# Varying a minibinder against a Panacea domain protein

The target was the antitoxin SocA-like Panacea domain-containing protein from Pseudomonadota.

Target sequence: MFNEKKVSQMAAFFLEKGHGSMPVLKLMKLLYLADRESMDRYDEPISGDRMVSMPHGPVLSRTLELINGECSDTNDWSHWVTGRAGYEVGSAKHGPLNRDSLGALSDADIEVLTDTWDRFGQLGKYEIRDLTHTMCGEWTDPKGSMNPIPPRDVFLALGRNMQQANEAQERLAEAAIVDRLFATI

Starting binder: GVQDLTKAQLKEFIPILRDYVSKKIILVAKRIGEGDEGKTKRNTGKRDKSADMASKLEARLAELNS

Modelled complex:
Amino acid sequence: MFNEKKVSQMAAFFLEKGHGSMPVLKLMKLLYLADRESMDRYDEPISGDRMVSMPHGPVLSRTLELINGECSDTNDWSHWVTGRAGYEVGSAKHGPLNRDSLGALSDADIEVLTDTWDRFGQLGKYEIRDLTHTMCGEWTDPKGSMNPIPPRDVFLALGRNMQQANEAQERLAEAAIVDRLFATI
Amino acid sequence: GVQDLTKAQLKEFIPILRDYVSKKIILVAKRIGEGDEGKTKRNTGKRDKSADMASKLEARLAELNS
Repeated sequence: MFNEKKVSQMAAFFLEKGHGSMPVLKLMKLLYLADRESMDRYDEPISGDRMVSMPHGPVLSRTLELINGECSDTNDWSHWVTGRAGYEVGSAKHGPLNRDSLGALSDADIEVLTDTWDRFGQLGKYEIRDLTHTMCGEWTDPKGSMNPIPPRDVFLALGRNMQQANEAQERLAEAAIVDRLFATI
Repeated sequence: GVQDLTKAQLKEFIPILRDYVSKKIILVAKRIGEGDEGKTKRNTGKRDKSADMASKLEARLAELNS
């Protein structure tokens, strides 16, 4: 299930690494690749966002709405991330970010984010976009629209066989049902 | 809260939580047997919360049936 608090803190992590701001396109790809890496290591994404194919590569759909200011009740997001200015997005925080302020993220999540930045953080926005078109086998060209990316397709692209990918997708769907149930209680 | 749930909701939610907990226990044991203990590093908290909640819902259902 989508966790705004987690994705907000993931964005804060990358924005600090980028010295307070970065292109929207670059931030979106870093967030996508971090969730993808968590799926590879742990069979679970960090943010729980829906992945979709867009013409400029894969994105996290709810997170894109947050970046574009298209959501109501964005207190967790706006605590960490300023509204976009043109094609840039910035940190709402002044001063150094420390580990203790990222309480929604586990140590395993921080490890994934660190490794994602080390691998991709020096790429320009168009370089990382082009990389996601080739590296992310789950991406399909939506020809001017958007296509959902089921978790099964991500697990297949990461090297799971069909049975493993189906089982991993089922486990994510079951975890989301449990999250919904707790929200109802 | 638990007190606000209907009998029908309790009967629906309990097996969902118990099945989730059971599948997580089996998955962890399988990964340990395969040497993939690194993949068990996350998310034990949700299993534990789900077991605790299932117990609370079972107690509530028993109360309503008495």

Every structure and every effect on binding described here was computed, not measured.

## 1. K23I, R42I and M53Y

The mutant combining K23I, R42I and M53Y greatly underperformed the starting binder in silico. Originally, K23 and R42 formed salt bridges with target E174 and D109, respectively, while M53 lay against target F182 and I185. Losing the charge pairs may have hurt, but the mutant could not be placed reliably. The starting binder remained the template, the best design so far.

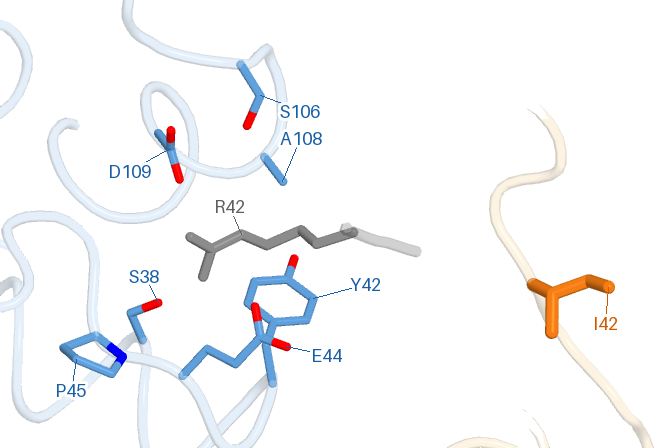
R42I overlaid on the template's pose near target Y42, E44 and D109, with the old side chain gray, the new one orange and target residues blue. Throughout, dashed lines are the polar contacts of just the one model drawn; the text goes by what most predictions agree on, which may be fewer bonds.

## 2. S50W

S50W was expected to enhance affinity. The small serine in the binder's second helix had only grazed target V178 and F182, whereas tryptophan packed against both, probably covering more of this hydrophobic patch. Elsewhere, binder K39 gained a salt bridge with target D43, although binder R42 lost some contacts. This mutant became the template.

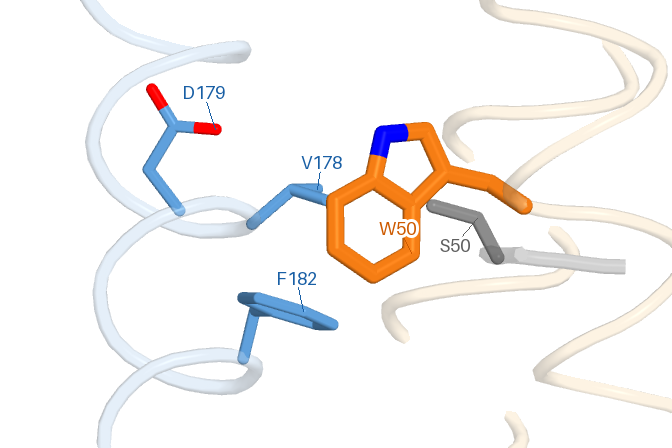
S50W beside target V178, D179 and F182.

## 3. Q9K, Y20M and W50M

Together, Q9K, Y20M and W50M were far inferior by the score. Y20 had rested against target E174, A175 and V178, and W50 against target V178 and F182, while Q9 had no steady partner. Flexible methionines may have been poor substitutes for the rings, though no dependable complex emerged to show it.

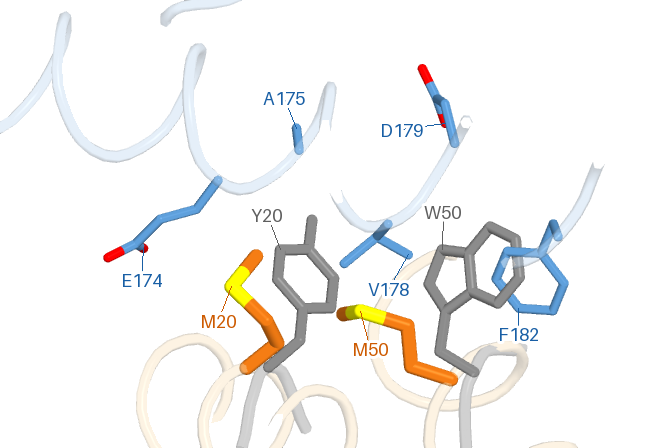
Y20M and W50M with target E174, A175, V178 and F182.

## 4. K39R, R42H and A59N

The changes K39R, R42H and A59N were predicted to reduce affinity. R39 preserved the salt bridge with target D43, and position 59 stayed out of contact. H42 still leaned on target Y42, but offered target E44 a hydrogen bond in place of a salt bridge. Histidine is mostly uncharged, which may explain the decline.

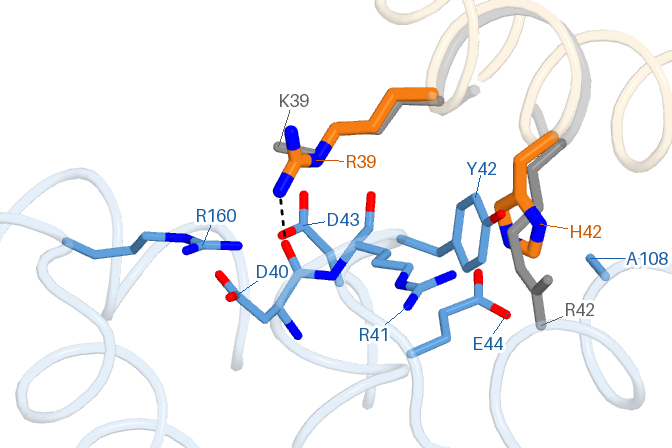
K39R and R42H among target R41, Y42, D43 and E44.

## 5. L17V, K46N and L57Y

With L17V, K46N and L57Y, the binder underperformed badly in silico. In the template, L17 touched target V178 and L181, K46 formed a salt bridge with target E44, and L57 met target I185. Altered hydrophobic shapes or the missing charge could have been responsible, but the mutant's placement was too uncertain to tell.

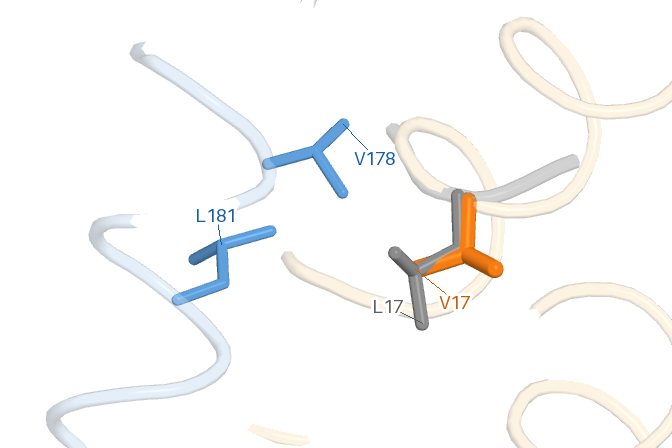
L17V superimposed on the template's pose, next to target V178 and L181.

## 6. K11E, K49R and D52N

The mutant carrying K11E, K49R and D52N outperformed the template in silico. K49 had made no lasting contact, but R49 reached target F182, whose ring may suit arginine's broad, flat tip. Positions 11 and 52 had no steady partners before or after. Although R49 offered the most visible explanation, it was not tested alone. All three changes were carried forward.

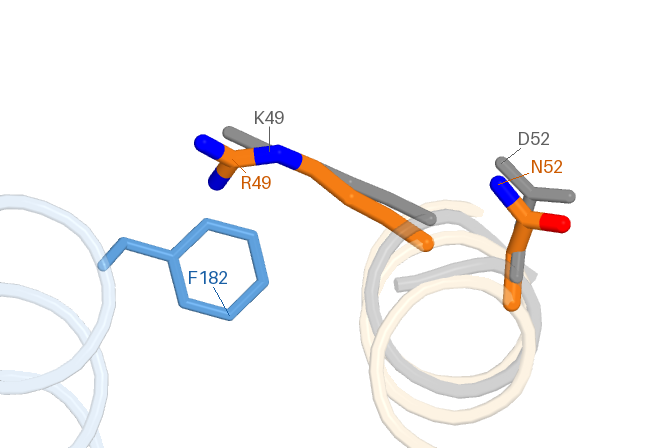
K49R and D52N, shown with target F182.

## 7. L17M, K23H and R49K

L17M, K23H and R49K were expected to reduce affinity sharply. L17 had nestled against target V178 and F182, K23 had paired with target E174, and R49 had lain on target F182. Histidine would probably weaken that charge pair, and lysine at 49 had earlier made no steady contact. Without a trustworthy model, the cause stayed open.

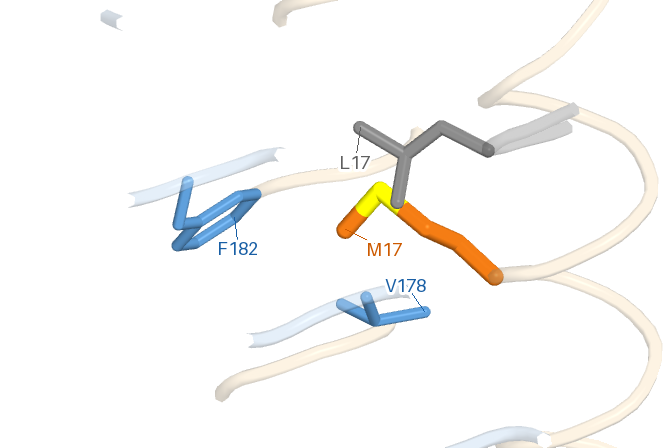
L17M near target V178 and F182.

## 8. R42N

On its own, R42N was far inferior by the score. This second-helix arginine had packed against target Y42 and E44 and formed salt bridges with target E44 and D109. Asparagine merely brushed Y42 and E44, suggesting that a short, neutral side chain lacked the reach and charge for this acidic patch.

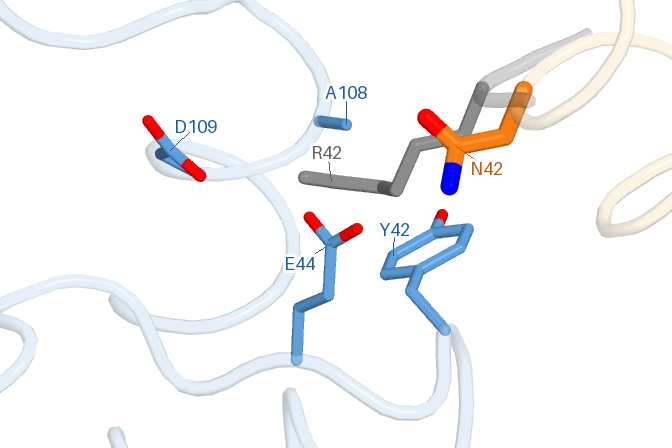
R42N facing target Y42, E44, A108 and D109.

## 9. R42K

R42K underperformed in silico, though less severely than R42N. Lysine kept the contact with target Y42 and the salt bridge with target D109, but let go of target E44. Binder R49 also lost its packing against target F182. Positive charge apparently supplied only part of arginine's value, and its wider tip may have supplied the rest.

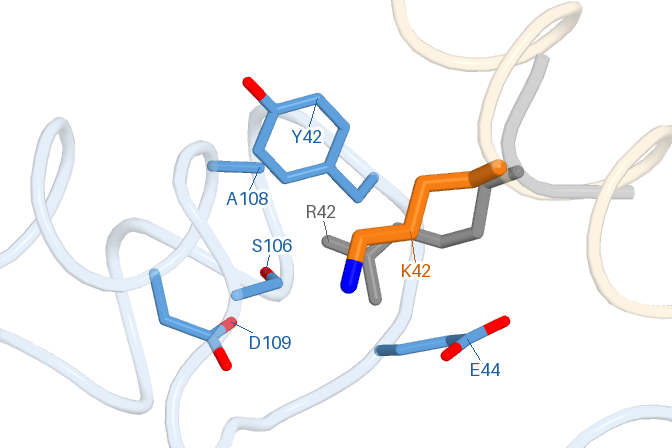
R42K alongside target Y42, E44 and D109.

## 10. L27E, K30N and R49Y

Combining L27E, K30N and R49Y was predicted to reduce affinity greatly. L27 had packed against target R171, K30 had sat near that same positive residue, and R49 had touched target F182. The new charges might seem better suited to R171, but no convincing complex was predicted. Lost packing may have outweighed any electrostatic benefit.

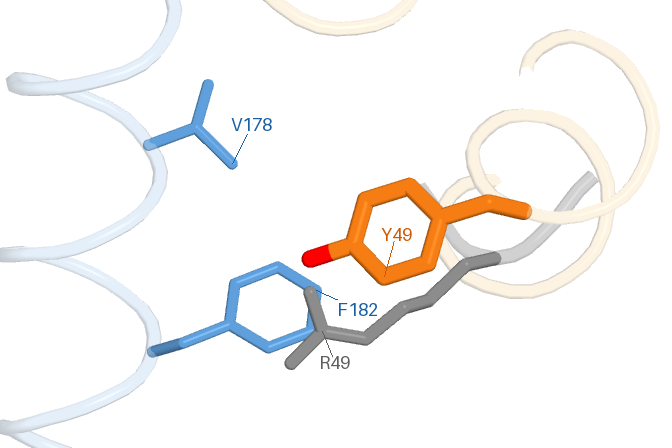
R49Y laid onto the template's pose, with target V178 and F182.

## 11. Y20D, G38V and R42W

Y20D, G38V and R42W gave a mutant that was much inferior by the score. D20 still touched target V178, but lost tyrosine's packing against target E174 and I177 and put a negative charge near E174. V38 and W42 both packed against target Y42, yet W42 traded arginine's salt bridges for a hydrogen bond to target E44. Added bulk seemingly could not offset poorer charge matching.

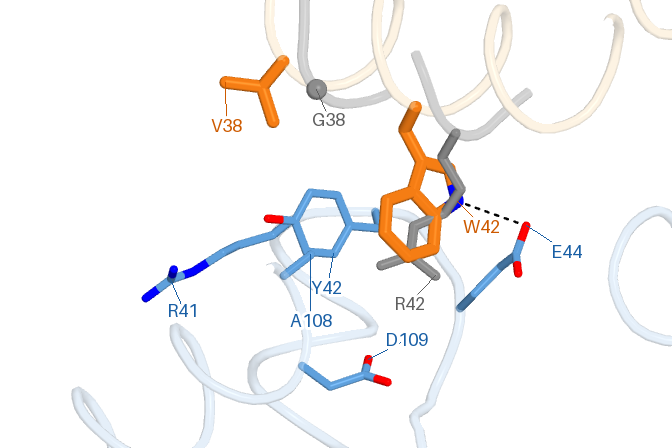
R42W and G38V around target Y42, E44 and D109.

## 12. L17P, K46Y and L57H

In silico, the mutant with L17P, K46Y and L57H underperformed by a wide margin. It gave up leucines that had touched target V178, F182 and I185, along with K46's salt bridge to target E44. Proline may also have disrupted the binder's first helix, although the new contacts could not be modelled reliably.

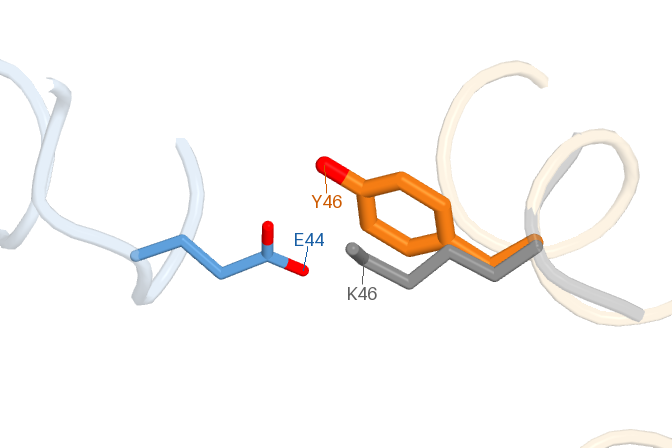
K46Y placed on the template's pose beside target E44.

## 13. V2I, L27A and L57F

V2I, L27A and L57F were expected to reduce affinity substantially. L27 had leaned on target R171 and L57 on target I185, which V2 only skimmed. Alanine may have been too short or phenylalanine too bulky, but the mutant's arrangement on the target was unresolved.

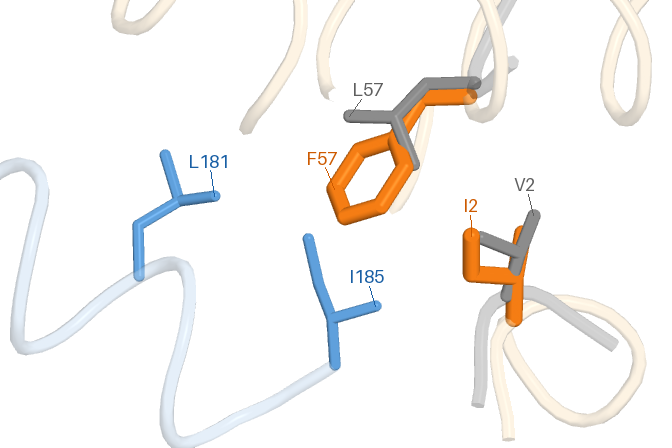
L57F and V2I overlaid on the template's pose near target L181 and I185.

## 14. L5Q

The single change L5Q was far inferior by the score. L5, in a loop near the binder's amino terminus, had packed against target I185. With polar glutamine there, the binder had no clear predicted position, suggesting that this hydrophobic residue helped anchor the interface or support the binder's own fold.

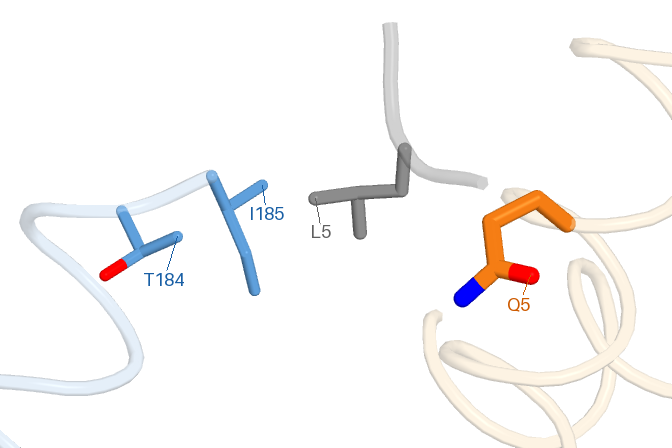
L5Q superimposed on the template's pose by target T184 and I185.

## 15. K39F

K39F underperformed heavily in silico. Like lysine, phenylalanine packed against target Y42 and D43, but it could not form the salt bridge with D43. That attraction apparently mattered more than any repulsion between the lysine and nearby target R160. Binder L17 and Y20 also lost some packing.

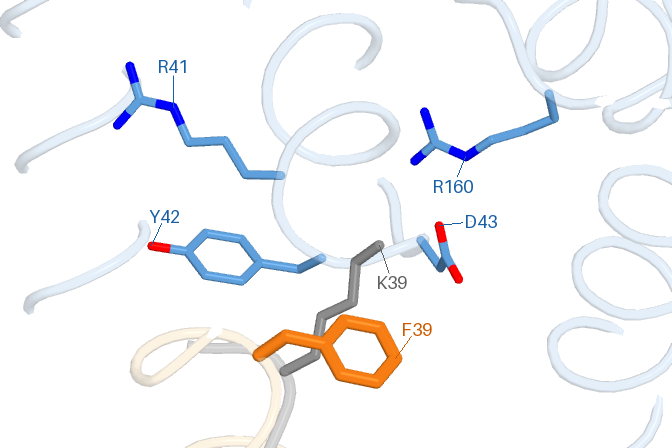
K39F amid target R41, Y42, D43 and R160.

## 16. P15A, S22A and W50S

P15A, S22A and W50S together were superior by the score, and all were kept. The contacts did not readily explain this. Positions 15 and 22 had no steady partners, and serine surrendered tryptophan's packing against target A175, V178 and F182. Alanine favors helices more than proline or serine does, so a steadier first helix may have compensated. W50S was not necessarily helpful itself, since tryptophan had won when tested alone.

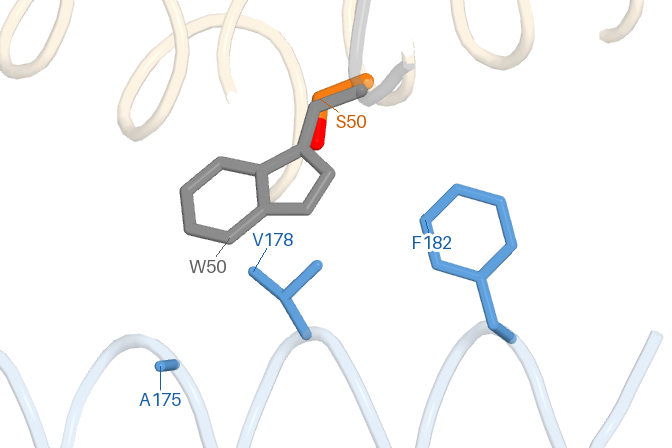
W50S next to target A175, V178 and F182.

## The best design

Mutant 16 was the best overall and far outperformed the starting binder in silico, with a confidently predicted interface. It carried K11E, P15A, S22A, K49R and D52N, with position 50 back at serine.

Final sequence: GVQDLTKAQLEEFIAILRDYVAKKIILVAKRIGEGDEGKTKRNTGKRDRSANMASKLEARLAELNS

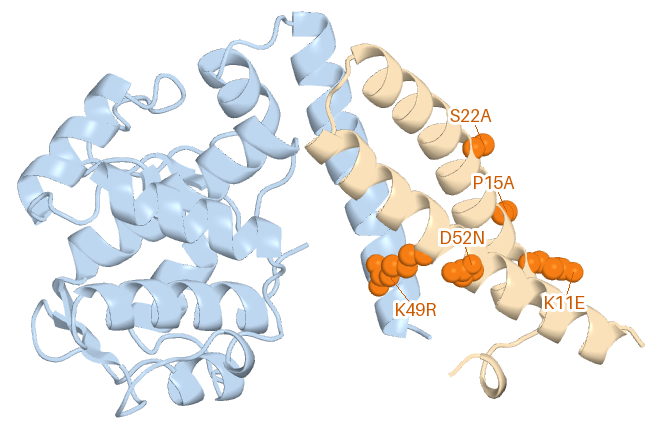
The whole final complex, with the target pale blue, the binder pale orange and side chains that differ from the start as orange spheres.

## What this target wants from a binder

The predictions favored hydrophobic cover for target V178, L181, F182 and I185. Binder F13, I16, L17 and Y20 supplied it from the first helix, and M53 and L57 from the second, with R49 lying against target F182 and pairing with target D179. Leucine was preferred to glutamine at binder position 5. Tryptophan at 50 helped in one setting but was dispensable alongside alanines at 15 and 22.

They also favored positive side chains opposite the target's acidic residues. Single changes supported arginine at binder position 42, near target Y42, E44 and D109, and lysine at 39, near target D43. Binder K23 and K46 paired with target E174 and E44, and binder L27 packed against target R171, though these were only changed in combinations.

The changes to avoid, by these predictions, were removing the charge at binder positions 39 or 42 and making position 5 polar. Less directly, the combined changes argued against replacing the interface leucines or putting an acid at position 20, beside target E174.